The target was the bacterial ribonuclease VapC, a toxin of toxin–antitoxin systems. Its site was a mostly helical surface with adjoining loops, mixing hydrophobic and charged side chains.

Target sequence: MRVLLDTSVIVPALRGQQTLWERLQDVESAYLCVPVLAELLTGALRASNPPEAIAAVRQFASRFPPVLPCDEQTAALYAEIESHLRQQGTPIPVNDLWIAAVARQHHLLLATRDAHYERIPQLQVEVW

Starting antibody Fv: VH: EVQLVESGPSLVKPSQTLSLTCSVTGDSITNHEENWIRKFPGNKLEFMGYIFLRRNIFYKPSLKSRISITRDTSKNQYFLQLNSVTAEDTATYYCARWNFFTDGFFKLTTYWGQGTSVTVSS VL: DIQMTQTTSSLSASLGDGITISCRASQDIFYVLNWYQQKPDGTVKLLIYYASNLASGVPSRFSGSGSGTDYSLTISNLEQEDIATYFCQQIDPLPETFGGGTKLEIK

All structures and outcomes were computed, and none was measured. Binder residues carry H: (heavy chain) or L: (light chain), target residues have no prefix, and numbering is sequential along each chain.

## Trial 1

With H:Y50W in CDR-H2 and H:F105L in CDR-H3, predicted binding was about level with the starting design, which remained the running best. Tryptophan lay against R63 as tyrosine had, while leucine only grazed L14 and R15, loosening the former packing on R15.

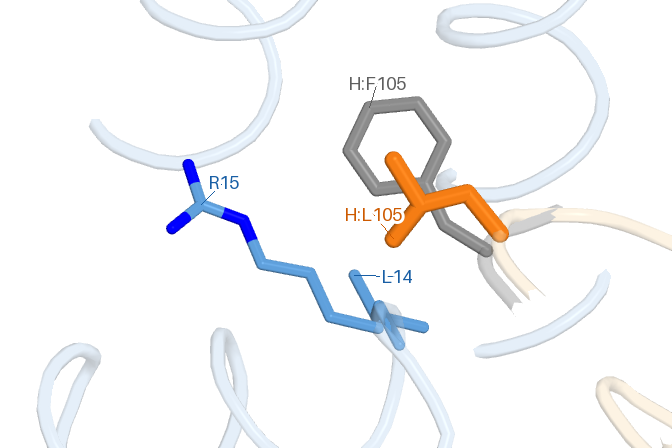
H:F105L beside L14 and R15, with the old side chain gray, the new one orange and target residues blue. Dashes in these pictures mark polar contacts in a single prediction; a bond that most other predictions lack is treated as absent in the text.

## Trial 2

The replacements H:R54N in CDR-H2 and L:N53Y in CDR-L2 came out behind in the prediction. The shorter H:N54 no longer rested on Q25, and L:Y53 kept the packing on E52 but lost the hydrogen bond to N49. Either loss may have mattered.

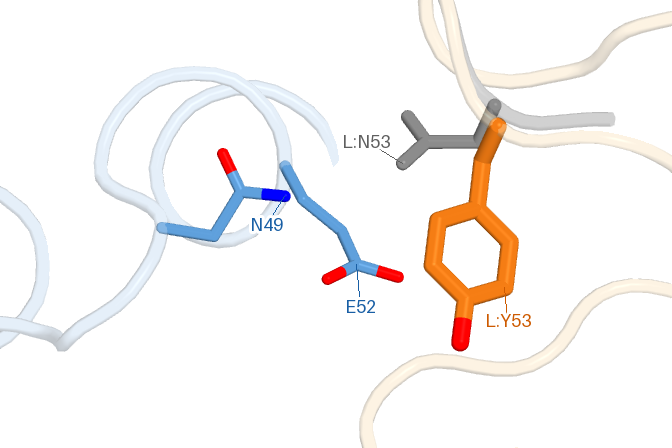
L:N53Y beside N49 and E52.

## Trial 3

A design with L:I91E and L:P93K, both in CDR-L3, was predicted to bind better and became the running best. Isoleucine had packed on Q59 and bonded to R63 through its backbone; glutamate hydrogen-bonded to Q59 and formed a salt bridge with R63. That pairing was the likelier benefit, since L:K93 brought a positive charge near R58.

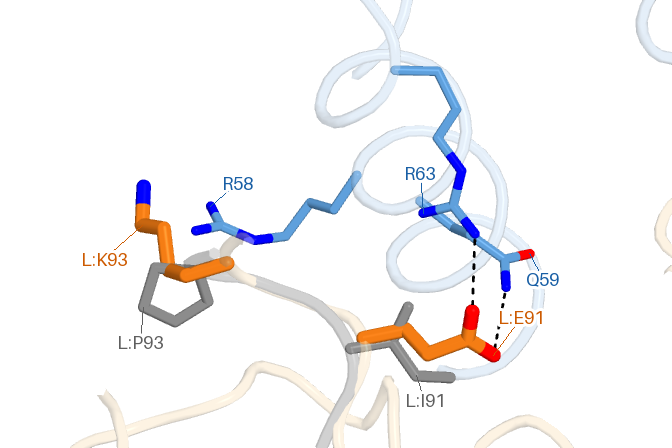
L:I91E and L:P93K with R58, Q59 and R63.

## Trial 4

Combining H:F52L (CDR-H2), L:F30M (CDR-L1) and L:Y50V (CDR-L2) left the design far behind in the prediction. Tyrosine had covered A55, A56 and Q59 and hydrogen-bonded to Q59, whereas the small valine reached only A55. H:L52 shifted from W21 and R63 to F64, and L:M30 stayed on R58.

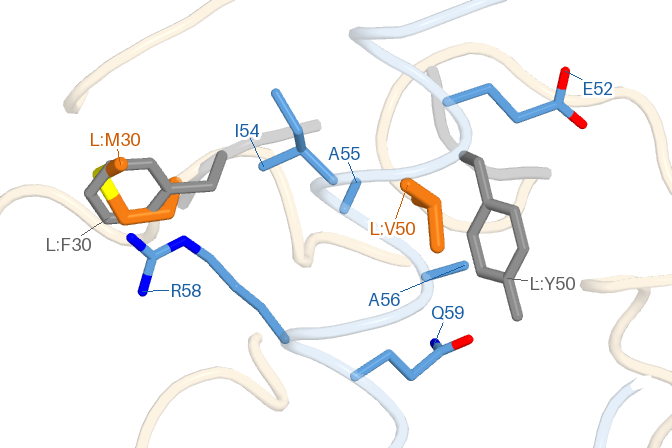
L:Y50V and L:F30M near A55, A56, R58 and Q59.

## Trial 5

The variant carrying L:Y31N (CDR-L1), L:Y49P (framework) and L:Y50W was predicted to bind worse. Tryptophan preserved most of the tyrosine's contacts, including the Q59 hydrogen bond. However, L:N31 barely reached P51, where a ring had packed, and proline lost a faint contact with E52 and may have strained the neighboring loop.

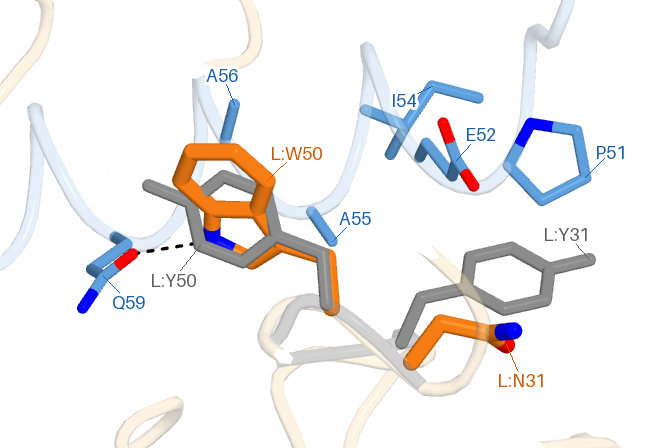
L:Y50W and L:Y31N near P51, A55, A56 and Q59.

## Trial 6

H:T30K in CDR-H1, together with H:F105G, made little difference to the prediction. Lysine gave up backbone hydrogen bonds to Q18 and Q25, and glycine gave up packing on R15, while H:F106 gained contact with L14. The ring at H:105 appeared dispensable.

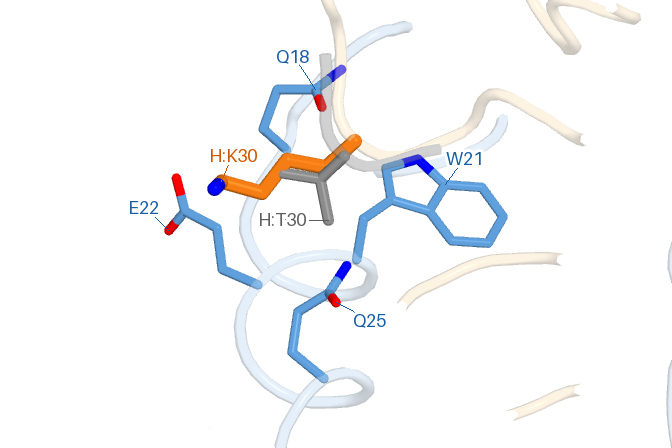
H:T30K near Q18, W21, E22 and Q25.

## Trial 7

Pairing H:L53V in CDR-H2 with the reversion L:E91I gave a design predicted to bind worse. Leucine had spanned W21, L24 and Q25, but the shorter valine touched only L24. Isoleucine packed on Q59 without glutamate's hydrogen bond or its salt bridge to R63. Both losses plausibly contributed.

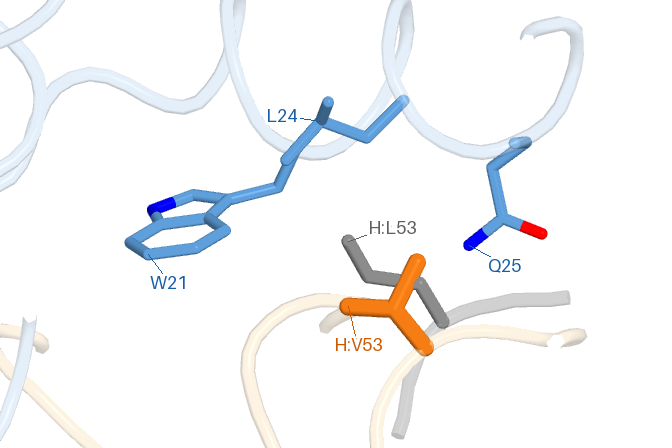
H:L53V beside W21, L24 and Q25.

## Trial 8

With H:N31S (CDR-H1), H:F105Y and L:Y31L, the design came out far behind in the prediction. Serine kept W21 but lost the hydrogen bond to Q18, H:Y105 left R15, and L:L31 still packed on P51. H:R54 also lost its bonds to Q25 and D26. These changes did not clearly explain so large a drop.

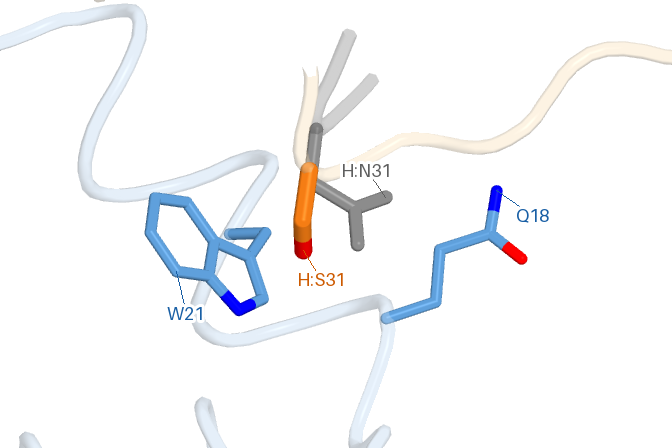
H:N31S beside Q18 and W21.

## Trial 9

The replacements H:R55T (CDR-H2) and L:D92T (CDR-L3) were predicted to bind far worse. H:T55 traded packing on E28 for a hydrogen bond to its backbone. Neutral L:T92 could not sustain aspartate's salt bridge with R58, a plausible cause, although the two replacements were not separated.

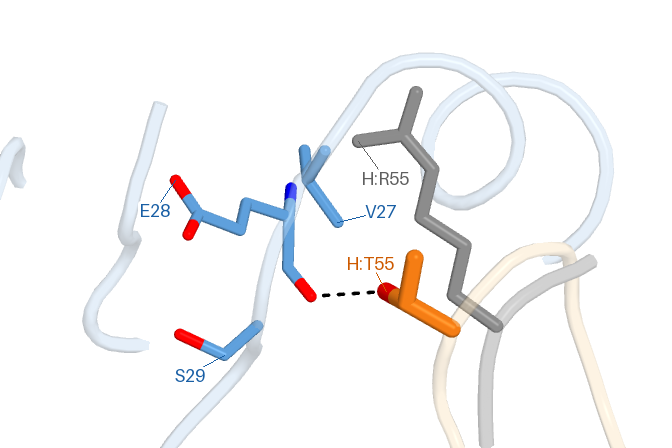
H:R55T near V27, E28 and S29.

## Trial 10

H:F105G with L:E96F in CDR-L3 came out ahead in the prediction, and both were carried forward. L:F96 exchanged a salt bridge with R63 for packing on S62 and R63, and H:F100 also settled against R63. Glycine again relinquished packing on R15. With H:E33 and L:E91 already available to pair with R63, a ring may have suited it better than another acid. Glycine had been part of a level result in trial 6, which pointed tentatively to L:F96.

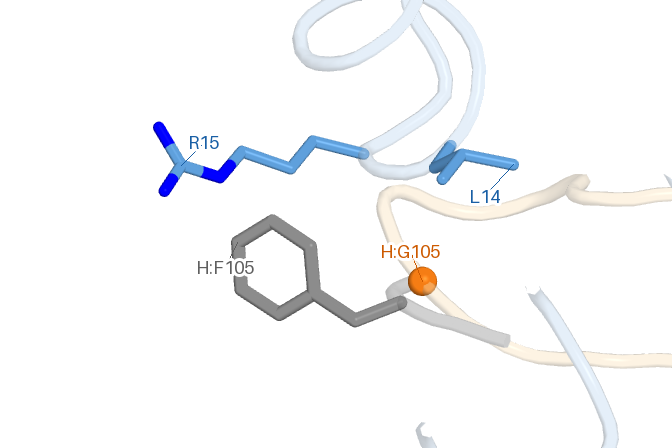
H:F105G beside L14 and R15.

## Trial 11

A variant with H:F52L and H:N56I in CDR-H2 and L:L94P in CDR-L3 was predicted to bind better, becoming the running best. This time H:L52 retained the packing on W21 and R63. H:I56 lost a hydrogen bond to the R63 backbone, and L:P94 only brushed S62, as leucine had. The gain may have been indirect, since H:T30, H:N31 and framework H:R71 all acquired hydrogen bonds to Q25.

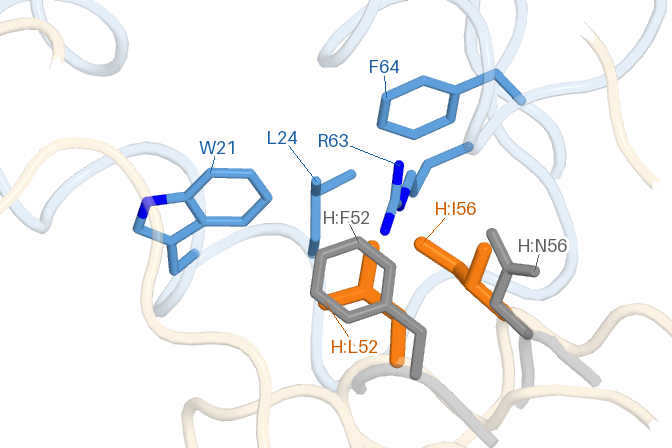
H:F52L and H:N56I with W21, L24, R63 and F64.

## Trial 12

The prediction was essentially unchanged by H:N31S, H:Y50H and L:Y50F. Serine bonded to Q18 instead of Q25, and histidine largely withdrew from R63. L:F50 lost the Q59 hydrogen bond but still covered A55, A56 and Q59, suggesting that the ring mattered more than its hydroxyl.

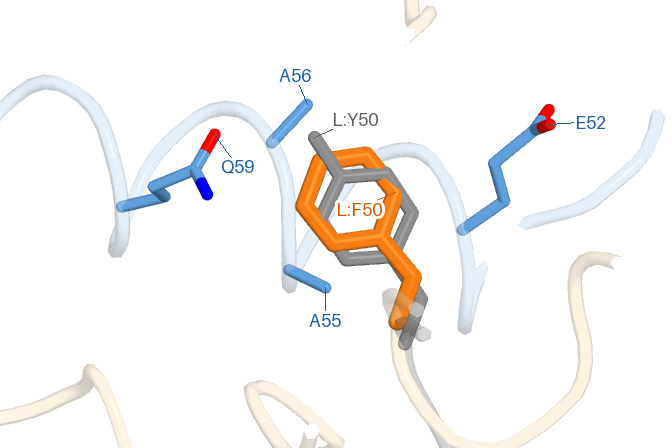
L:Y50F near A55, A56 and Q59.

## Trial 13

L:Y50V combined with L:D92P fell far behind in the prediction. Valine again reached only A55, and proline lost the salt bridge with R58. This echoed trials 4 and 9, implicating both positions without isolating either.

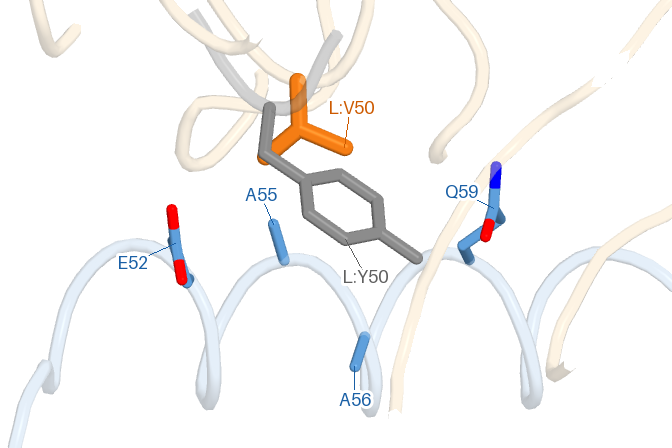
L:Y50V near A55, A56 and Q59.

## Trial 14

With H:G104P (CDR-H3), L:F30Y and L:N53R, the design was predicted to bind about as well as the running best. Proline lost only faint contacts with R15 and G16, and tyrosine packed on R58 as phenylalanine had. Arginine converted a hydrogen bond with E52 into a salt bridge, without evident net benefit.

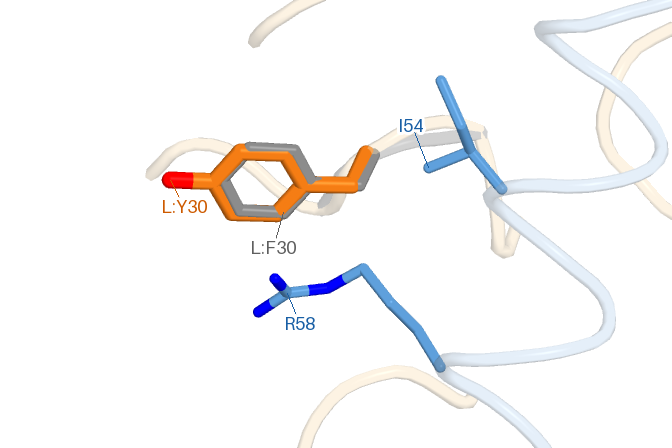
L:F30Y beside I54 and R58.

## Trial 15

H:G104S, H:G105R and L:K93G together came out level in the prediction. Serine made no lasting contact, arginine restored packing on R15, and glycine removed the positive charge near R58. All three positions appeared peripheral, consistent with L:E91 having driven the gain in trial 3.

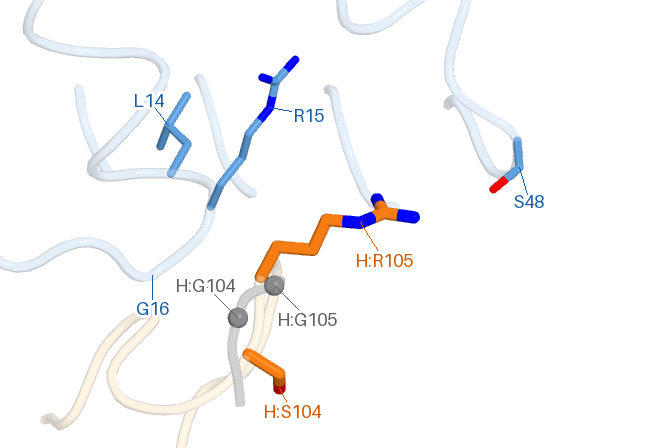
H:G105R and H:G104S near L14, R15 and G16.

## Trial 16

Introducing H:T30K with H:F101L and H:F106A, the latter two in CDR-H3, left predicted binding much the same. Lysine kept the backbone hydrogen bond to Q25. H:L101 held W21 and F60 but released L14 and A56, and H:A106 lost all packing on L14, E52, A53 and A56. The contacts did not explain why this cost so little.

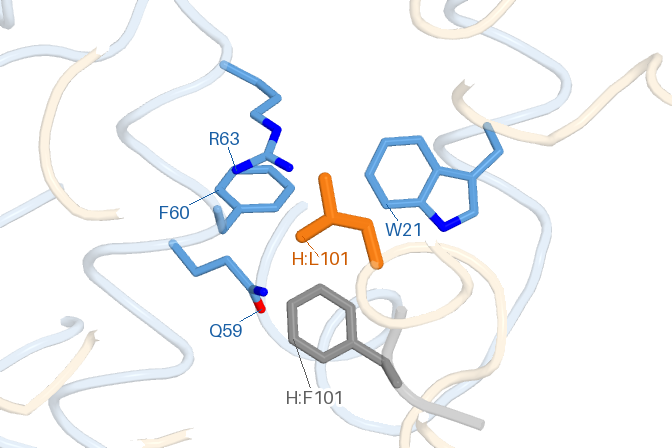
H:F101L near W21 and F60, with the old binder laid onto the new pose.

## Trial 17

The design with H:T30K, H:F101H and L:F30Y was predicted to bind neither better nor worse. H:K30 and L:Y30 preserved the contacts with Q25 and R58. The more polar H:H101 kept only L14, losing W21, A56 and F60, which again suggested that this phenylalanine was replaceable.

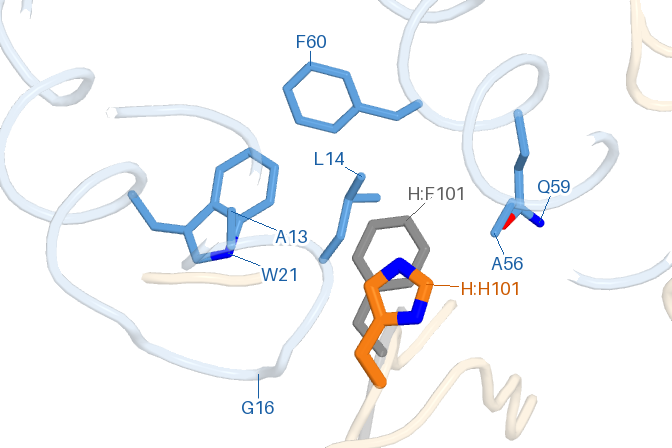
H:F101H near L14, W21, A56 and F60.

## Final design and target preferences

The overall best was the design from trial 11, carrying H:F52L, H:N56I, H:F105G, L:I91E, L:P93K, L:L94P and L:E96F. It was predicted to bind far better than the start, with a confidently modelled interface.

Final sequence: VH: EVQLVESGPSLVKPSQTLSLTCSVTGDSITNHEENWIRKFPGNKLEFMGYILLRRIIFYKPSLKSRISITRDTSKNQYFLQLNSVTAEDTATYYCARWNFFTDGGFKLTTYWGQGTSVTVSS VL: DIQMTQTTSSLSASLGDGITISCRASQDIFYVLNWYQQKPDGTVKLLIYYASNLASGVPSRFSGSGSGTDYSLTISNLEQEDIATYFCQQEDKPPFTFGGGTKLEIK

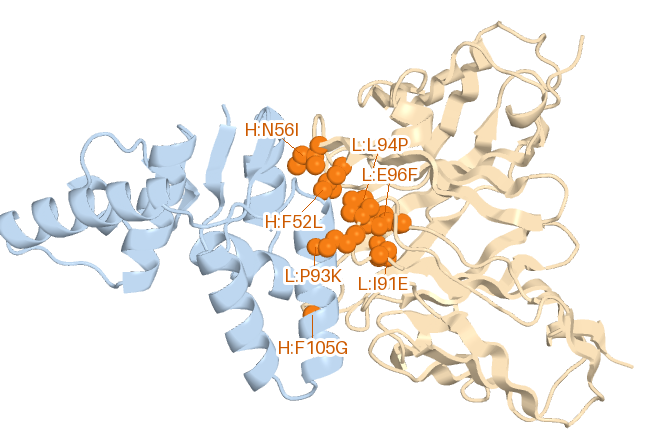
The final complex, with the target pale blue, the binder pale orange and side chains that differ from the start as orange spheres.

Because replacements were always made in groups, the preferences at individual positions remained inferences. The predictions favored acids at L:91 and L:92, facing R63 and R58, and an aromatic ring at L:96 against S62 and R63. They also favored a tyrosine or phenylalanine at L:50 covering A55, A56 and Q59, tyrosine at L:31 on P51, and leucine at H:53 spanning W21, L24 and Q25, with hydrogen-bonding partners such as H:R54 around Q25. CDR-H3 tolerated considerable change at H:101 and H:104 to H:106, despite its many contacts.

The changes to avoid, according to the predictions, were valine at L:50 and loss of the acid at L:92, each seen only in designs that fell far behind. Removing the acid at L:91 or shortening H:53, H:54 or H:55 also accompanied worse predicted binding.